# A minibinder on a CBS domain-containing protein

The starting design is an 81-residue minibinder that lays a long loop and the face of a small sheet against its target, a CBS domain-containing protein from Acidobacteriota. All structures and effects described here are unverified predictions from a structural model.

Target sequence: MGGNYSSPLSVFVLYSRLYTVCTLARNLRLDQETYRADAGQTVLDVAKAMVARNIGAVPVLRDGVLVGIFSERDLMKRVVVEGRQADSTQVGEVMTSDPLVVSPEETPENCMLLMRRHGFRHLPICDGKQLRGLVSLRDLMLHDLNEKDHEVRMMRAYIQASPDV

Starting design: MVEEILRRVKEELPDLDLEARKQNIPPEDDDDEPSGDYVIITLEFPDGTLYWPIPRRPTEEQIDQAVREVVEELREFLRRR

Structure prediction before any mutation:
């Protein structure tokens, strides 16, 4: 995208809810605990947790409510380049506030479209103010590949009887 | 900005129960970032959600264009259901 942010592109997500049979809630392990940072934690403590878990972004909460997301890129841009001390800077000071989120009723396909179009890789899933999980582009791509592999196997068997998918 | 866009869209579509908010895109591992100074206007209604990119500091023309395009998109959606 050559620096024109006012492109008349519409986001495809608007139309999919009526035709969606596969939602995030049904297809991903949202019941698995996602590491969550508190806005009052230091950047250093959060960064250590991110390294230990091999994750590139974390949701940030205040009083149990999602208030932001903190990425490795935030660490680079807002901590390292700005010369802040990671052991005394709170993650809430340097996070991306009020990030784009989706409901559990959103589809993996629409989530991947949003991520690809807008150049991010981690998307919080919220039911109202309650954080339900965090999905990565990698997780969604792996899920999509597994679903397509299953469909191909079913289509091959189905072609011997009927081609309908 | 969000409130102005929402108010103008509601004037064109008064029967649609709309809410809107501004949401930010986190930076990720890409230094060749295509859009570093824009936000998403997220419009929620009973049957769906519209995610609309707009510059963080839009010109009046950009706001006008966004309102017109959002209204056209929502009208098309309503006609199809």
């Amino acid at each position: 995208m050559g620096g024109n942010y006012s492109s008349p592109l519409s986001v495809f997500v608007l139309y999919s809810r009526l035709y969606t049979v596969c939602t995030l809630a049904r297809n991903l392990r949202l019941d698995q605990e996602t590491y969550r940072a508190d806005a009052g934690q230091t950047v250093l403590d959060v960064a250590k947790a991110m390294v230990a878990r091999n994750i590139g972004a974390v949701p940030v909460l205040r009083d149990g409510v999602l208030v932001g997301i903190f990425s490795e890129r935030d660490l680079m841009k807002r901590v390292v380049v700005e010369g802040r001390q990671a052991d005394s800077t709170q993650v809430g000071e340097v996070m991306t506030s009020d990030p784009l989120v989706v409901s559990p009723e959103e589809t993996p396909e629409n989530c991947m479209l949003l991520m690809r179009r807008h150049g991010f890789r981690h998307l919080p899933i919220c039911d109202g103010k309650q954080l339900r999980g965090l999905v990565s582009l990698r997780d969604l791509m792996l899920h999509d590949l597994n679903e397509k592999d299953h469909e191909v196997r079913m289509m091959r068997a189905y072609i011997q009887a009927s081609p309908d998918v | 900005m969000v409130e102005e866009i929402l108010r103008r869209v509601k004037e064109e579509l008064p029967d649609l129960d709309l809410e809107a908010r501004k949401q930010n895109i986190p930076p990720e591992d890409d230094d060749d970032e295509p859009s570093g100074d824009y936000v998403i206007i997220t419009l929620e209604f009973p049957d769906g959600t519209l995610y609309w990119p707009i510059p963080r500091r839009p010109t009046e023309e950009q706001i006008d264009q966004a309102v017109r395009e959002v209204v056209e998109e929502l009208r098309e959606f309503l006609r199809r259901r």

In the binder's loop, Asn24 pairs with the target's backbone, Ile25 and Pro26 lean on target Phe120, and Glu28 and Asp29 meet target Arg121. From the binder's sheet, Ile40 and Tyr51 cover target Leu100, while Tyr38 and Pro53 rest against target His118. Each mutant is built on the best design so far, the incumbent, and compared with it.

## The loop along target Arg73 and Arg121

Binder Pro27 lies against target Arg73, Asp74 and Lys77, and binder Asp29 forms a salt bridge with target Arg121. Does P27L/D29G make a better or a worse binder?

Prediction: a better binder, and the new incumbent. Leu27 keeps the proline's contacts, including a backbone hydrogen bond to target Ser71. Gly29 trades the salt bridge for backbone hydrogen bonds to target Arg73 and Gly119. A freer backbone may let the loop settle, though neither substitution is tested alone.

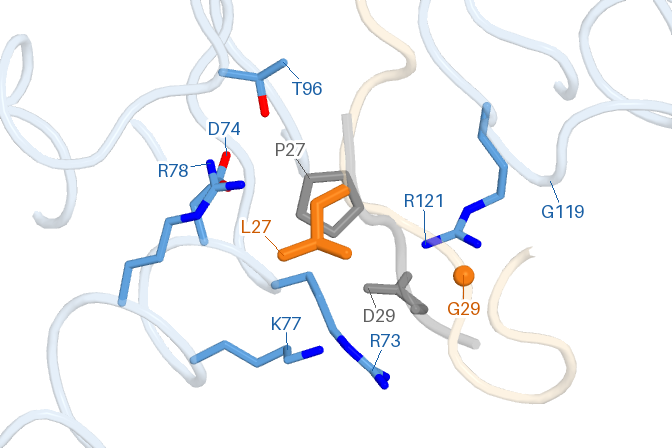
P27L/D29G near target Arg73, Lys77, Gly119 and Arg121, with old side chains gray, new ones orange and target residues blue. The close-ups each come from a single predicted structure, whose polar contacts are dashed; the discussion ignores those that don't recur across predictions.

Binder Gln23 touches target Leu100, while binder Glu28 rests on target Phe120 and hydrogen-bonds to Arg121 and His122. With Q23M/E28N, is the complex more or less stable?

Prediction: far less stable, so the incumbent stays. No reliable binding arrangement emerges. Asparagine is shorter than glutamate and uncharged, so it may miss those hydrogen bonds, although Met23 could also contribute.

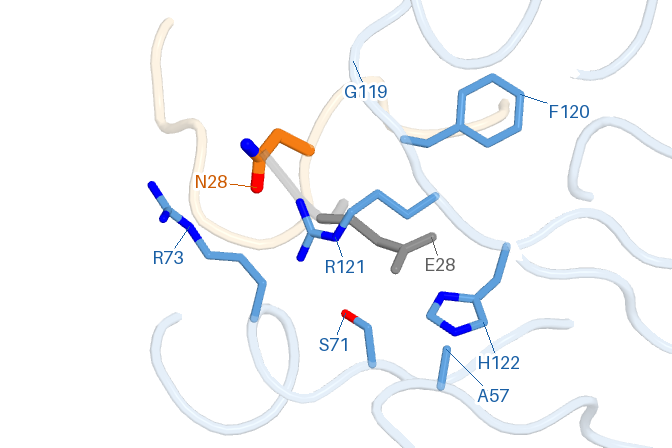
E28N laid onto the incumbent's pose, near target Phe120, Arg121 and His122.

## Around target His118

Binder Pro34, in the second helix, only grazes target His118. What is the verdict on P34Y?

Prediction: beneficial, and carried forward. Tyr34 presses against His118 and hydrogen-bonds to it, probably because the larger, polar ring spans a gap that proline cannot. The loop adjusts too: binder Asp30 gains a salt bridge with target Arg121, and binder Asp32 meets target Arg73. Binder Gly29 loses its bond to that Arg73, and Leu27 leaves target Asp74 and Lys77.

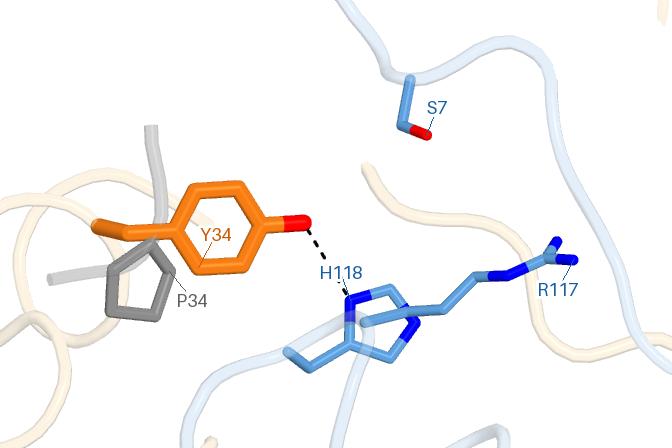
P34Y beside target Ser7, Arg117 and His118.

Binder Pro53 reaches the same histidine from the third strand. Is binding better after P53D, or not?

Prediction: about unchanged, and the incumbent keeps its proline. Asp53 still touches target His118, but the pose shifts: binder Ile25 leaves that histidine, and binder Asp32 meets target Lys77. The gain and loss may cancel.

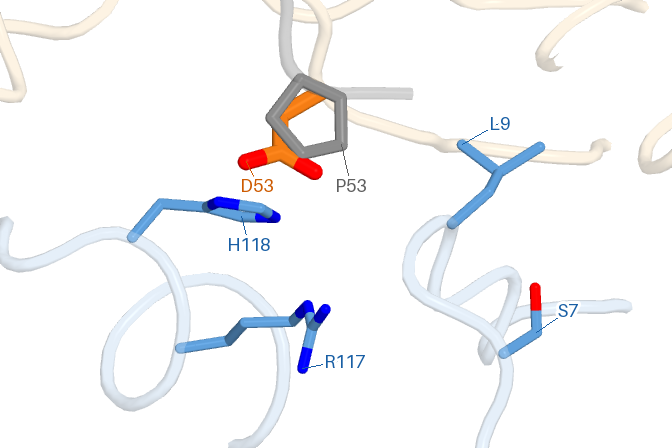
P53D beside target Ser7, Leu9, Arg117 and His118.

## The ends of the loop and positions beyond

Binder Asn24 hydrogen-bonds to the backbone of target Ser97 and pairs its own backbone with target Asp98 and Leu100. Binder Gly48 brushes target Tyr15. Is N24D/G48S good or bad news for binding?

Prediction: very bad news, with no convincing placement on the target. Aspartate lacks the amide that lets asparagine donate a hydrogen bond, which may loosen this anchor. Serine might also strain the third strand where glycine fits.

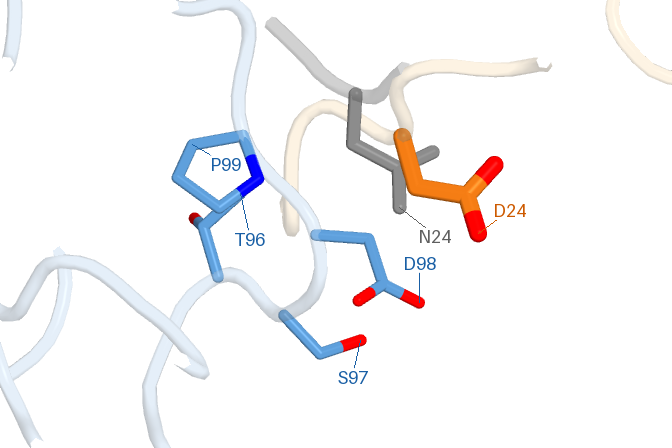
N24D laid onto the incumbent's pose, beside target Ser97 and Asp98.

Binder Asp30 touches target Gly119 and pairs with Arg121, whereas binder Phe45, in the second strand, has no lasting target contact. Is the D30T/F45Y mutant a better or a worse binder?

Prediction: a much worse binder. Thr30 merely skims target Arg73, and Tyr45 finds no steady partner. Losing the salt bridge is the likeliest cause, though the tyrosine could disturb the binder's fold.

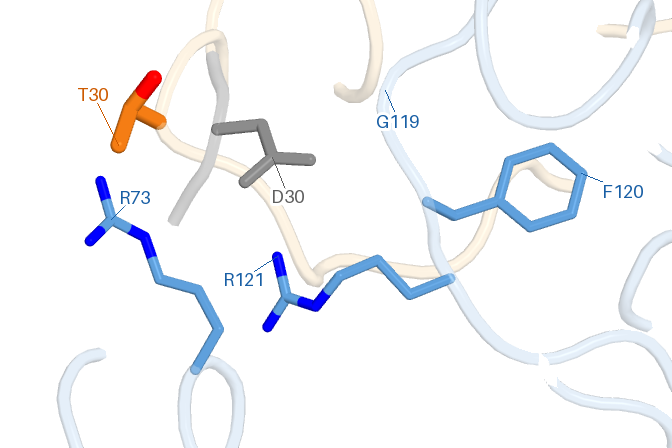
D30T near target Arg73, Gly119 and Arg121.

Binder Asp37, in the second helix, makes no steady contact with the target. If D37N goes in, is the complex more or less stable?

Prediction: about equally stable, and the substitution is not kept. Asn37 is no more engaged, although binder Leu27 regains target Lys77. This charge seems dispensable, perhaps because it has no partner across the interface.

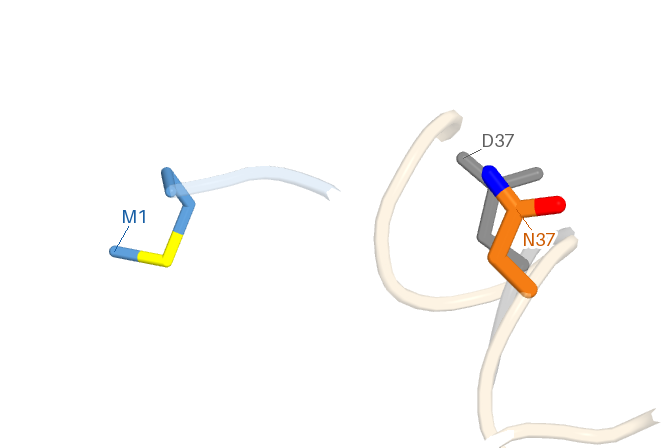
D37N with target Met1.

## The middle of the loop and the sheet

Binder Pro26 nestles against target Ile69 and Phe120, and binder Pro53 against target His118. What is the verdict on P26D/P53V?

Prediction: strongly detrimental, leaving no dependable pose. A carboxylate at position 26 would face hydrophobic side chains, a plausible cause. Position 53 has already tolerated aspartate, but that does not clear valine.

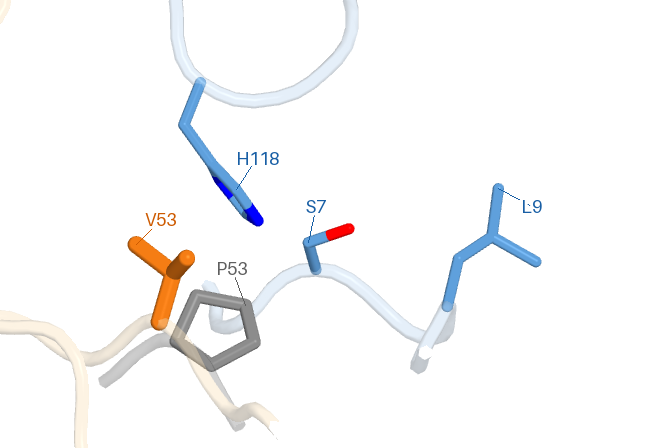
P53V laid onto the incumbent's pose, near target Ser7, Leu9 and His118.

Binder Arg21, in the first strand, just reaches target Val101, and binder Glu28 hydrogen-bonds to target Arg121 and His122. Does R21L/E28R improve binding, or not?

Prediction: no, binding is far worse, and the mutant finds no clear seat. Reversing the charge at position 28 would set one arginine beside another. Both mutants that replace Glu28 fare badly, which suggests it matters, though each carries a second substitution.

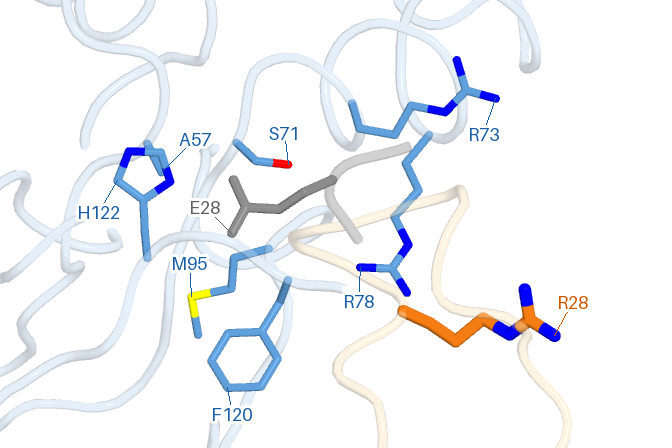
E28R laid onto the incumbent's pose, among target Arg73, Arg78, Phe120 and His122.

Binder Ile25 sits against target His118 and Phe120. What sort of news is I25Q for binding?

Prediction: bad news, as binding suffers greatly and the pose becomes uncertain. Here a single substitution is responsible. A polar amide is probably a poor replacement for a branched hydrocarbon against those rings.

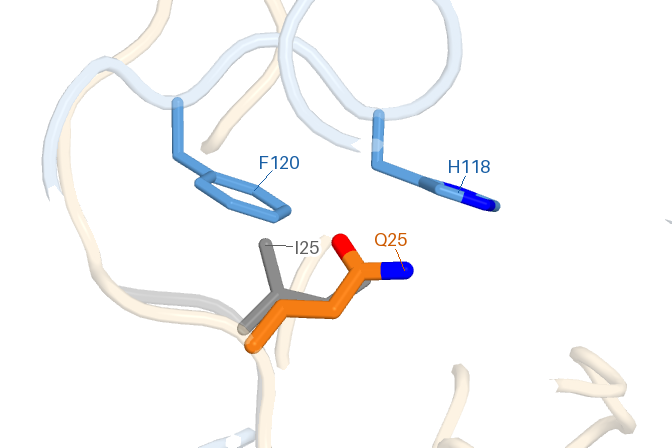
I25Q beside target His118 and Phe120.

In the binder's third strand, Thr49 hydrogen-bonds to target Tyr15 and Trp52 lies on target Ser10. Would you expect a better or a worse binder from T49V/W52G?

Prediction: a far worse binder, with no well-defined complex. Valine removes a hydroxyl, while glycine removes a large ring and tends to destabilize strands. Either could explain the result.

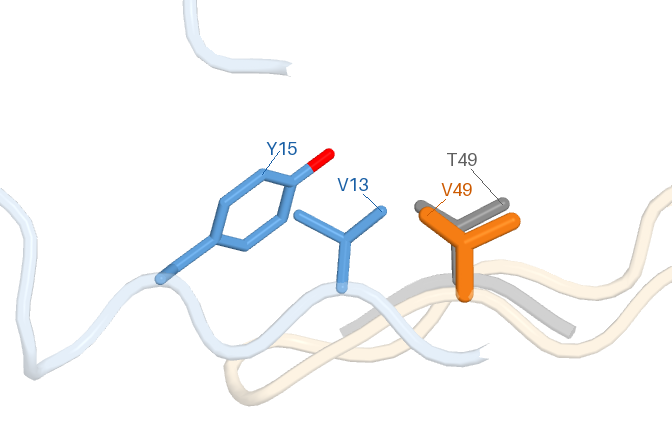
T49V laid onto the incumbent's pose, near target Val13 and Tyr15.

## The helices and the loop beside target Phe120

Binder Asp37 has no regular target partner, and binder Gln62, in the third helix, lightly touches target Tyr5. Does D37V/Q62S leave the complex more or less stable?

Prediction: much less stable, with no trustworthy pose. The contacts do not explain this. Since asparagine is tolerated at position 37, lost charge alone is an unlikely cause.

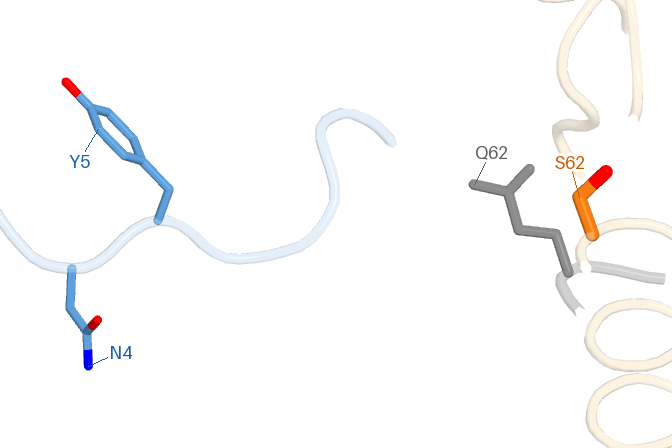
Q62S near target Asn4 and Tyr5.

Return to binder Ile25, against target His118 and Phe120, and add binder Ile54, a third-strand residue without steady target contact. What is the verdict on I25M/I54E?

Prediction: severely detrimental, and the mutant cannot be placed with confidence. Methionine may fit the rings poorly, or glutamate may upset the binder's own packing. This pair cannot tell us which.

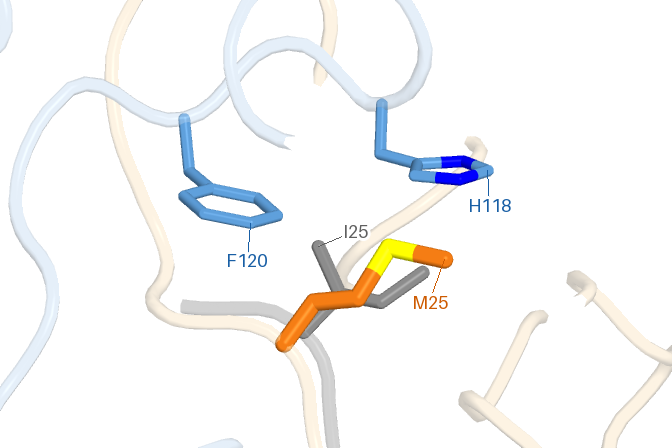
I25M beside target His118 and Phe120.

Neither Gly36 in the binder's second helix nor Glu72 in its third holds a target contact. Is binding better after G36E/E72R, or not?

Prediction: better, yes, and this mutant becomes the incumbent. Glu36 forms a salt bridge with target Lys77, and binder Leu27 returns to that lysine, while Arg72 stays unengaged. The new charge pair is the natural explanation, but the substitutions are not tested separately.

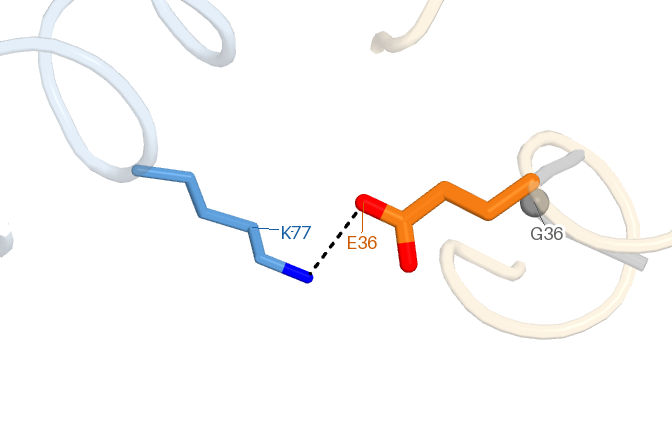
G36E with target Lys77.

Binder Ile25 now only brushes target Thr96, His118 and Phe120, and binder Ser35 grazes target His118 and Gly119. Is I25L/S35A good or bad news for binding?

Prediction: neutral news, so the incumbent stands. Leu25 settles onto the target's rings, while Ala35 has no steady contact. Binder Pro26 loses target Ile69, and binder Leu27 exchanges target Lys77 for Arg78. Leucine apparently preserves the branched, nonpolar character that glutamine lacks.

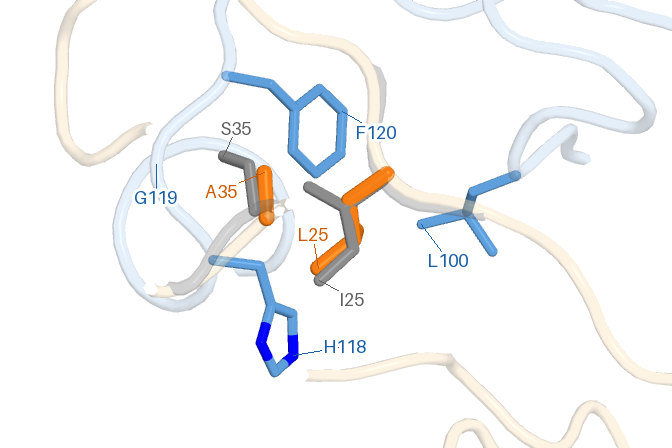
I25L/S35A near target Leu100, His118, Gly119 and Phe120.

## The interface as a whole

The best design carries P27L/D29G/P34Y/G36E/E72R. It is predicted to bind far better than the starting design, with a confidently modelled interface.

Final design: MVEEILRRVKEELPDLDLEARKQNIPLEGDDDEYSEDYVIITLEFPDGTLYWPIPRRPTEEQIDQAVREVVRELREFLRRR

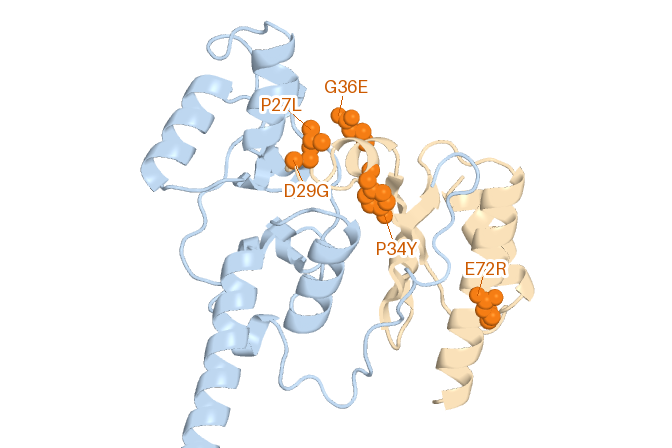
The final complex, with the target pale blue, the binder pale orange and side chains that differ from the start as orange spheres.

What does this target want from a binder? The predictions favor a loop anchored by Asn24 along the target's backbone, with a branched hydrophobic side chain at position 25 and proline at 26 beside target Phe120, plus the Leu27 and Gly29 pair. They favor acids facing the target's basic residues: binder Glu28 and Asp30 at Arg121, Asp32 at Arg73 and Lys77, and Glu36 at Lys77.

At target His118, they favor a hydrogen-bonding aromatic, binder Tyr34, the only gain traced to a single substitution. Binder Ile40 and Tyr51 supply hydrophobic cover for target Leu100, although no mutant tests them.

The predictions argue against a polar side chain such as glutamine at binder position 25. Less certainly, because the evidence comes from paired substitutions, they discourage acids at 24 or 26, removing the acids at 28 or 30, and stripping large hydrophobic residues from the binder's third strand.